# Substitutions in a nanobody directed at a bacterial carrier domain-containing protein

A tryptophan projecting from a helix lay at the centre of the site on the target, a bacterial carrier domain-containing protein. The binder was a nanobody (VHH). All structures were modelled, and the effect of each substitution was inferred from those models rather than measured.

Target sequence: MAISSETENRVLRVIAANVAEIMPNVDASAVSIDGRLADYGCNSIDRADIVWKTLEDLQLEIPVVEFSGVSDIRGLTELLCRHLEAR

Starting nanobody: QVQLQESGGGLVQPGGSLRLSCAASGFTFSDNPMSWVRQAPGEGREWVSYINSYGGRTYYARSVKGRFTIARDNVKNTLYLLMDSLKSDDTAVYYCARVYIEDLEELLIFHWGQGTQVTVSS

Predicted structure:
């Protein structure tokens, strides 16, 4: 299933903004879809904060089992895009 | 070893209120973000609310925002969900969940309690 580049860019921008809000030394423009949250100095608490804030910002309710196997920003972006486009 | 024990569920009429509690042991509660998740009949477990380890950040699913309040007491090692304006769609088993992320392969890992049933019926 193809995810539109518009949806992907929207989701990545929200993730990046939340990384920058929670990690004040990180510019949102430095966040790459090919990275991992750990690459930006996020510990496990920071990563949970970023994920849940992103879910709230996008107004997504996702079965928690779907996060299994998601390990990087691309995987998170693809999961969230899939749910946004299924609305 | 890790134990999460939910309580406070029950049968309530639409518009009613309930307070769920979760007693935690076997880990350092104050170091851990916590979440409430729920499972309605025939559905997967979906997040309801999240609170970080200090209580300074809280987030809510769209379906409950404005009606539910998550809180924690790090002295008593207890997580709470205050539910107001309950609707039939809130009928579910509610689970207390410890949220943490391993450094390696998983974004999120959950430890679950046994759940407490909330039934909203007219």
């Amino acid at each position: 299933m193809a995810i539109s580049s518009e949806t992907e860019n929207r989701v990545l921008r929200v993730i990046a903004a939340n990384v920058a809000e929670i990690m004040p030394n990180v510019d949102a423009s430095a966040v790459s879809i090919d990275g991992r949250l750990a690459d930006y100095g996020c510990n496990s608490i920071d990563r949970a904060d970023i994920v849940w804030k992103t879910l709230e910002d996008l107004q997504l309710e996702i079965p928690v089992v779907e996060f299994s196997g998601v390990s990087d920003i691309r995987g998170l972006t693809e999961l969230l895009c899939r749910h946004l486009e299924a609305r | 070893q890790v134990q999460l024990q939910e309580s406070g569920g029950g049968l309530v009429q639409p518009g009613g209120s309930l307070r769920l509690s979760c007693a935690a042991s076997g880990f350092t509660f104050s170091d851990n973000p916590m979440s409430w998740v729920r499972q309605a009949p025939g559905e997967g477990r979906e997040w309801v609310s999240y609170i970080n380890s200090y209580g300074g950040r809280t987030y809510y699913a769209r379906s409950v925002k404005g009606r539910f309040t998550i809180a924690r007491d790090n002295v008593k090692n207890t997580l709470y969900l205050l539910m107001d304006s309950l609707k039939s769609d809130d009928t579910a088993v509610y689970y207390c969940a410890r949220v943490y992320i391993e450094d390696l392969e998983e974004l999120l890992i959950f430890h679950w309690g046994q759940g407490t049933q909330v039934t909203v019926s007219s």

Residues were numbered sequentially along each chain, not by an antibody scheme. In the starting complex, binder residues W47, Y50, Y59, L108 and F110 surrounded the target tryptophan, W52. Each trial was made on, and compared with, the best design up to that point, called the parent sequence.

Trial 1. I101→F replaced a CDR3 isoleucine that rested against target S44 and R47. Predicted binding was improved, and the substitution entered the parent sequence. The phenylalanine lay across target R47, A48 and V51, suggesting that a flat ring covered this helical surface better. Elsewhere in the loop, binder E106 gained contacts with target R36, L37 and A38, while binder L107 lost those with target V51 and V70.

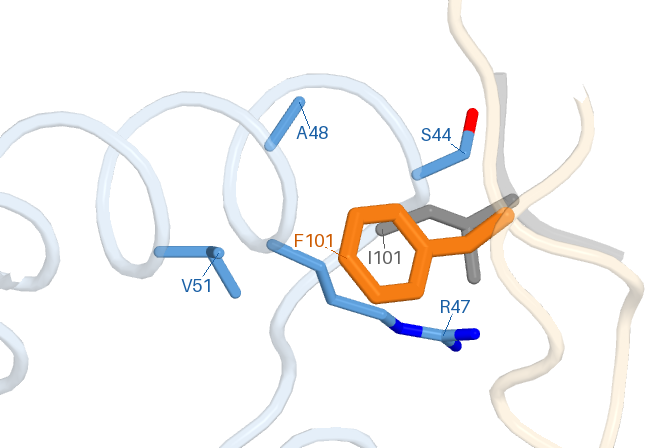
I101→F beside target S44, R47, A48 and V51, with the old side chain in gray, the new one in orange and the target residues in blue. Here and below, any dashes link polar atoms that lie close in one sampled model; the text follows the consensus of the predictions, so the two can differ.

Trial 2. S53→G removed a CDR2 side chain that only grazed target I45. The change was expected to enhance affinity and was kept. Glycine made no lasting contact with the target, but the backbone of binder E102 gained a hydrogen bond to target R47. Any benefit was probably indirect, perhaps through greater backbone freedom in CDR2.

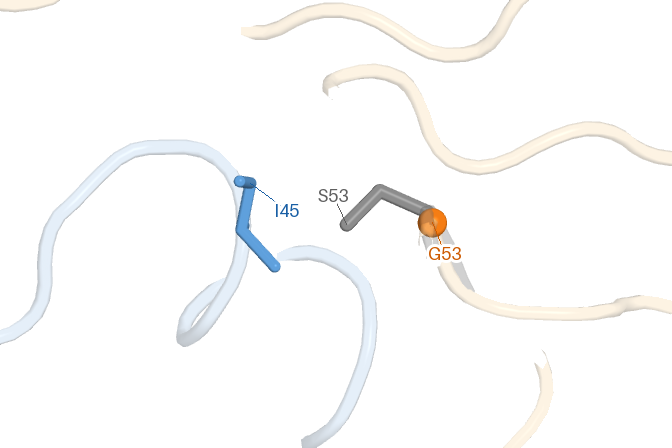
S53→G near target I45.

Trial 3. I109→Y altered a CDR3 residue that had no stable contact with the target. Predicted binding was essentially unchanged, and isoleucine was retained. Although binder V37 gained contact with target V64, the tyrosine itself also stayed out of the interface, which probably explained the indifference.

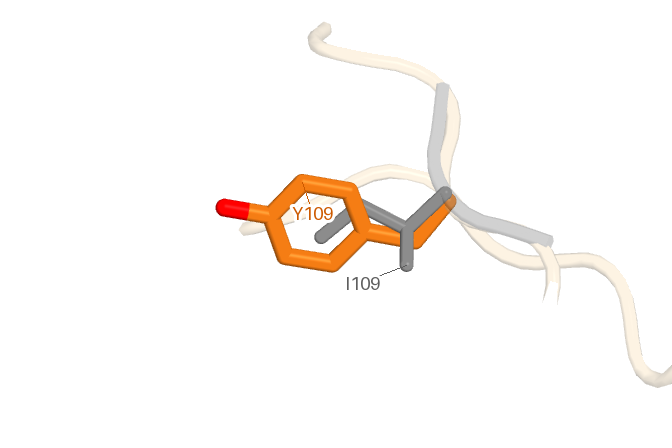
I109→Y, with no target residue near enough to be shown.

Trial 4. Y59→G deleted a CDR2 ring that lay against target W52, K53 and E56. This was predicted to be severely damaging and was discarded. Glycine only brushed W52, and the salt bridge from binder R57 to target E21 disappeared, as did the hydrogen bond from the binder Y60 backbone to target E56. The ring appeared both to cover the helix and to support neighbouring interactions.

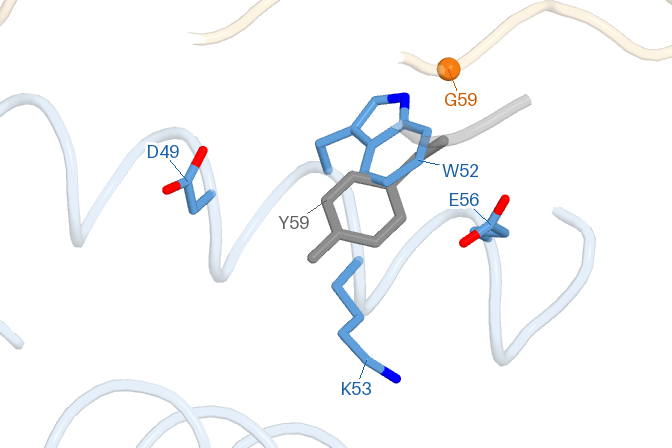
Y59→G with target D49, W52, K53 and E56.

Trial 5. Y50→F removed the hydroxyl from a CDR2 tyrosine that contacted target A48, D49 and W52 and hydrogen-bonded to both the side chain and backbone of D49. Predicted binding was reduced, so tyrosine stayed. Phenylalanine still met A48 and W52 but no longer engaged D49. New links from binder Y59 to target D49 and from binder D103 to target R47 apparently could not make up for the hydroxyl.

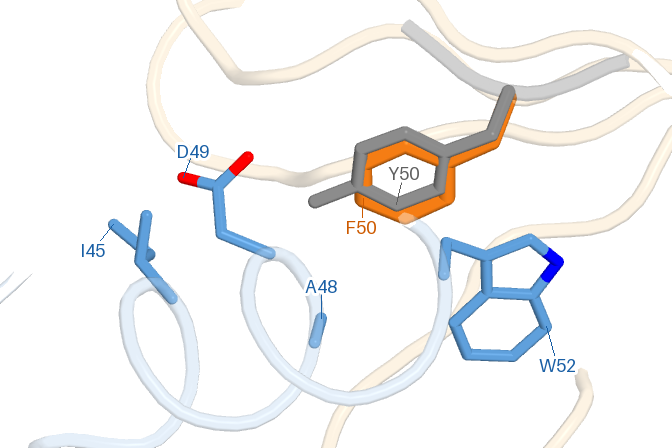
Y50→F with target I45, A48, D49 and W52.

Trial 6. R57→K exchanged a CDR2 arginine that formed salt bridges with target E21 and D49. Lysine was predicted to be tolerated but offered no gain, and the parent sequence stood. It kept the bridge to D49 alone, implying that the link to E21 was dispensable.

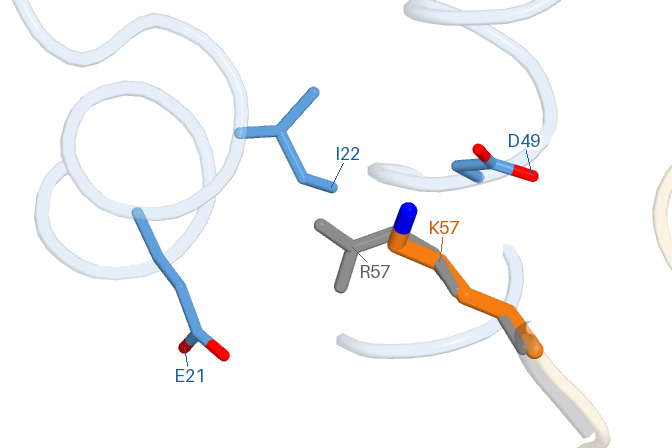
R57→K with target E21, I22 and D49.

Trial 7. F101→L put a branched aliphatic side chain in place of the ring, which in the parent sequence now touched target S44, R47 and A48. The substitution was expected to reduce affinity and was not adopted. Leucine reached the same residues, but binder E106 lost its packing against target R36 and S71. As in trial 1, an aromatic ring seemed better at covering this surface and positioning the loop.

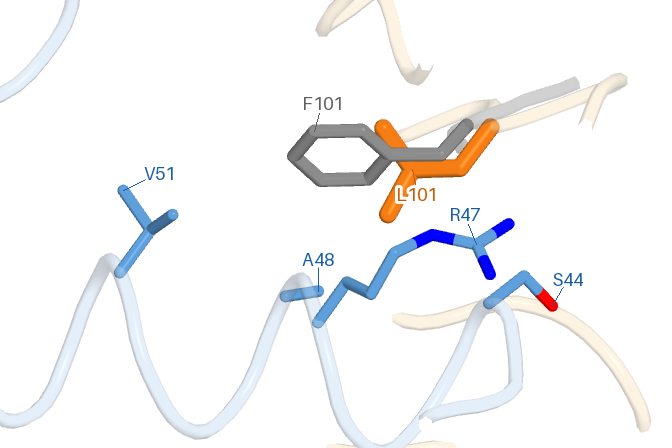
F101→L with target S44, R47, A48 and V51.

Trial 8. Y59→L placed leucine where tyrosine met target W52, K53 and E56. Predicted binding fell sharply, and the parent sequence was retained. Leucine touched the same residues, so the contacts alone did not explain the loss. The breadth of the ring or its hydroxyl may have mattered.

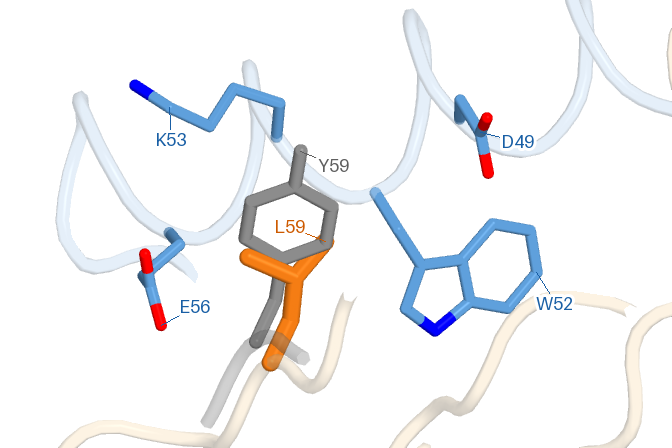
Y59→L with target D49, W52, K53 and E56.

Trial 9. R57→Y substituted a neutral ring for the arginine paired with target E21 and D49. A large loss of affinity was predicted, and the variant was dropped. The tyrosine instead engaged target W52, K53 and E56, while framework residues R45, E46 and W47 lost contacts with target V64, P63 and L55, respectively. The likely costs were the loss of the D49 interaction and a disturbed fit of the framework.

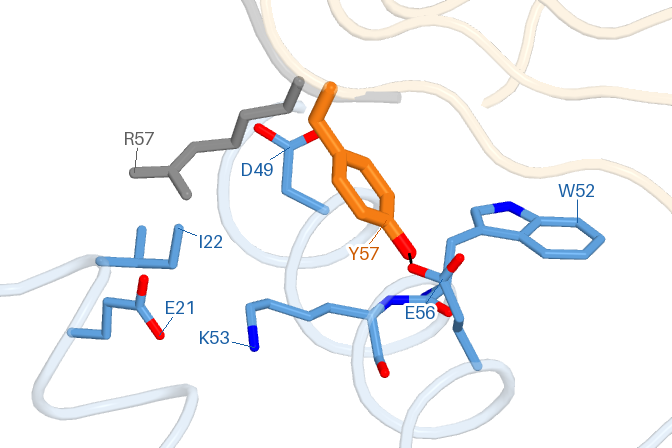
R57→Y with target E21, D49, W52, K53 and E56.

Trial 10. Y59→S kept a hydroxyl but removed the ring that covered target W52, K53 and E56. Predicted binding was greatly reduced, and tyrosine remained. Serine contacted W52 and E56 but not K53, and binder E46 lost its packing against target P63. Together with glycine and leucine, this suggested that neither a small polar group nor aliphatic bulk could replace the aromatic side chain.

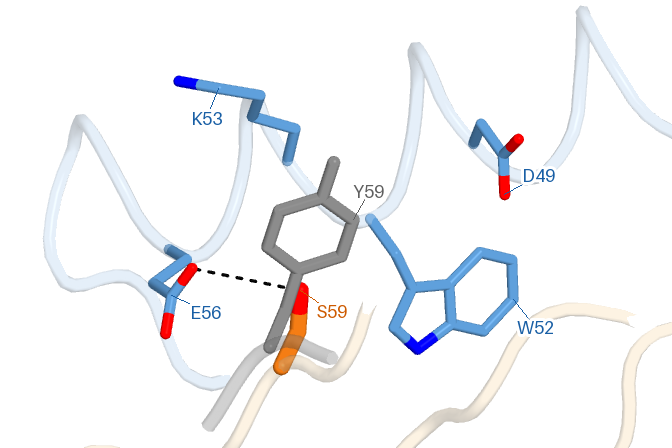
Y59→S with target D49, W52, K53 and E56.

Trial 11. E106→D shortened a CDR3 acidic residue that touched target R36 and S71 and hydrogen-bonded to the backbone of target A38. The substitution was predicted to be advantageous and was carried forward. Aspartate bonded to the backbones of target L37 and A38, formed a salt bridge with target R47, paired its own backbone with that of target S71 and contacted target D72. With the charge conserved, the gain probably came from a shorter side chain that let the loop sit closer.

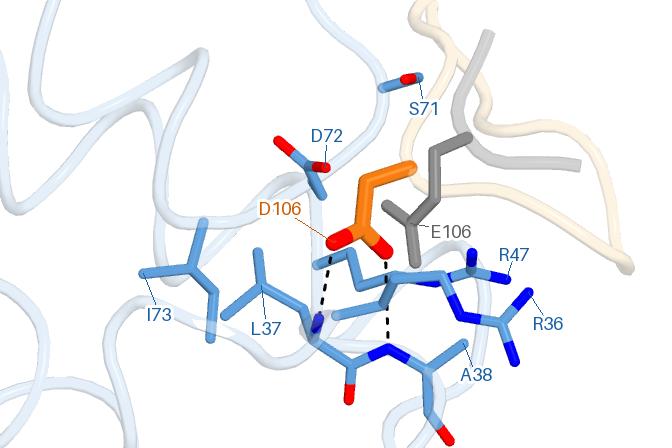
E106→D with target R36, L37, A38, R47, S71 and D72.

Trial 12. L108→P introduced proline at a CDR3 position lying against target W52 and F67. Predicted affinity was about the same, and the parent sequence was left as it was. Proline preserved both contacts, so its compact nonpolar ring appeared sufficient. Nearby, binder L104 gained contact with target A38, while the loop backbone lost hydrogen bonds to target R36 and R47.

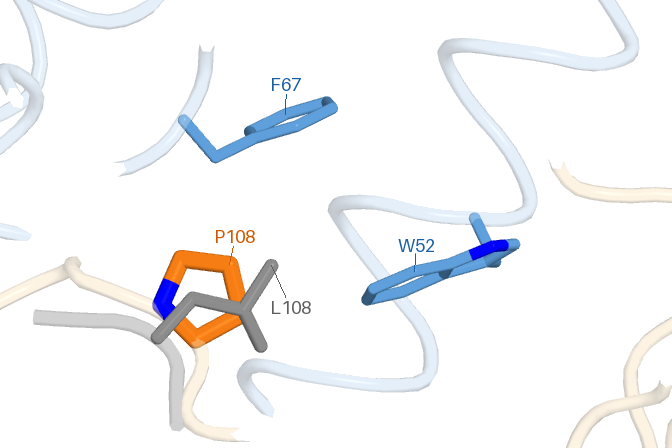
L108→P with target W52 and F67.

Trial 13. P33→S and L108→P were made together. The CDR1 proline had rested on target I45 and A48, and the leucine on target W52 and F67. The pair improved predicted binding, and both joined the parent sequence. P108 kept the leucine's partners, whereas S33 only skimmed I45 and A48. Binder N52 gained packing against target I45 and D49, and binder Y59 against D49. Because L108→P alone had been neutral, the gain likely depended on P33→S, alone or in concert with it, perhaps by letting CDR2 settle onto the helix.

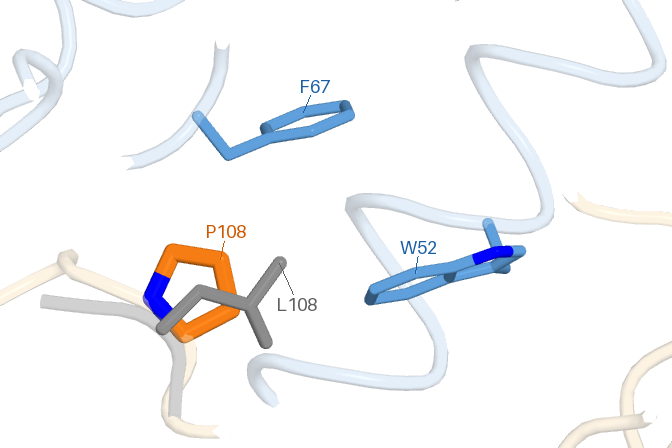
L108→P, one of the paired substitutions, with target W52 and F67.

Trial 14. V99→F enlarged a CDR3 valine that touched target W52. This was expected to reduce affinity greatly and was rejected. The phenylalanine contacted target A48 instead, and the backbone hydrogen bond between binder R45 and target V64 was lost, along with the packing of binder E46 against target P63. The space beside W52 was probably too small for the ring.

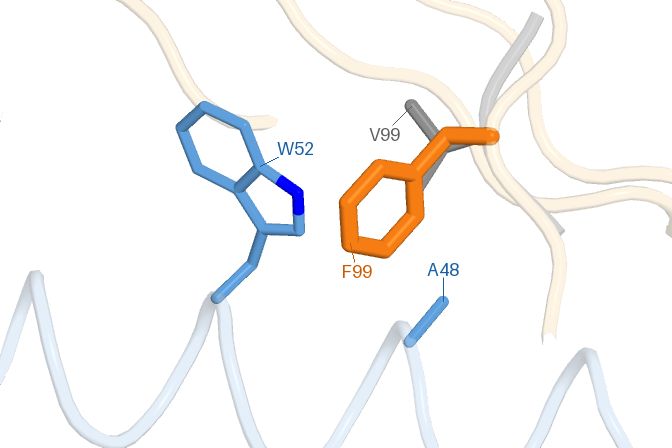
V99→F with target A48 and W52.

Trial 15. R57→I was combined with L104→D. The arginine had bridged target E21 and D49, and the CDR3 leucine had lain against target R36 and A38. The combination was predicted to be highly damaging, and neither change was kept. Isoleucine scarcely reached D49, aspartate offered only a hydrogen bond from its backbone to R36, and binder W47 lost contact with target L55 and E56. Lost polar pairing, lost nonpolar packing or both could have been responsible.

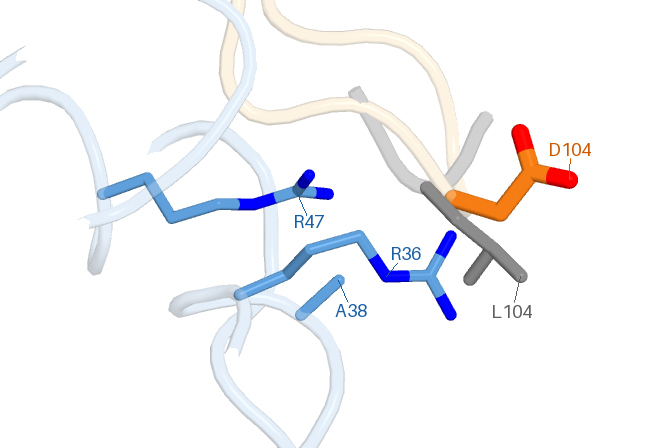
L104→D, one of the paired substitutions, with target R36, A38 and R47.

Trial 16. S30→F and R57→N changed a CDR1 serine in glancing contact with target I45 and the arginine paired with target E21 and D49. No appreciable change in binding was predicted, and the parent sequence stood. The phenylalanine found no stable partner, while the asparagine hydrogen-bonded to D49. A neutral polar link to D49 may therefore have sufficed, although neither substitution was tested alone.

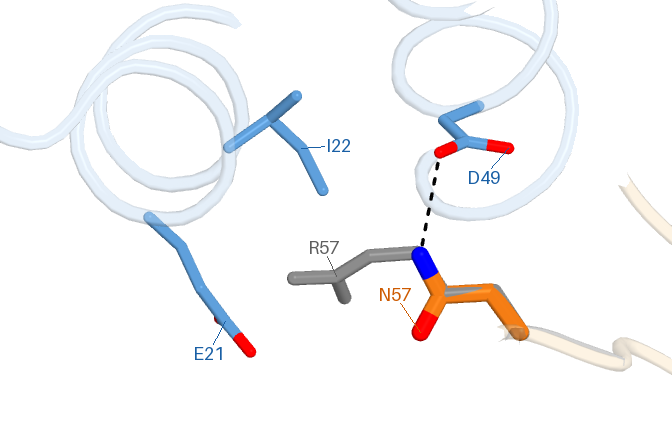
R57→N, one of the paired substitutions, with target E21, I22 and D49.

The best design was that of trial 13, which carried P33→S, S53→G, I101→F, E106→D and L108→P. Its predicted binding was much better than that of the starting nanobody, and its interface was modelled with confidence.

Final nanobody: QVQLQESGGGLVQPGGSLRLSCAASGFTFSDNSMSWVRQAPGEGREWVSYINGYGGRTYYARSVKGRFTIARDNVKNTLYLLMDSLKSDDTAVYYCARVYFEDLEDLPIFHWGQGTQVTVSS

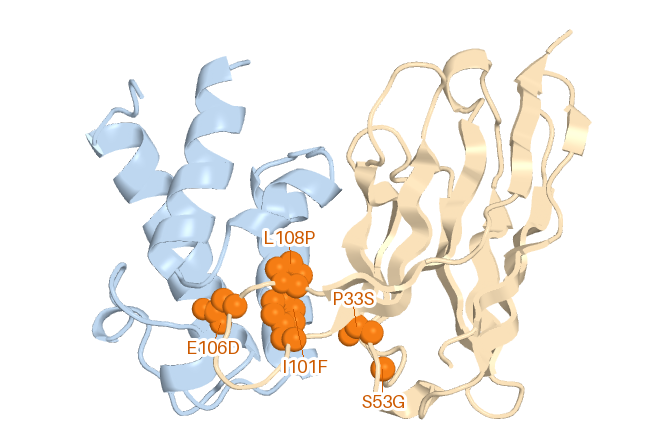
The whole final complex, with the target in pale blue, the binder in pale orange and the side chains that differ from the start as orange spheres.

Overall, the predictions favored a binder that enclosed target W52 with aromatic residues (W47, Y50, Y59 and F110) and smaller nonpolar ones (V99, and leucine or proline at 108). Along the same helix, they favored tyrosine at binder position 59, an aromatic ring at 101, and polar partners for target D49: the Y50 hydroxyl and arginine, lysine or possibly asparagine at 57. Aspartate at binder position 106 suited the backbone around target L37 and S71, and glycine at 53 and serine at 33, the latter tested only with P108, seemed to help indirectly. Framework contacts with target L55 through V64 completed the interface but were not varied directly. The predictions argued against glycine, serine or leucine at binder position 59, phenylalanine at 50 or 99, leucine at 101, tyrosine at 57, and the pairing of isoleucine at 57 with aspartate at 104.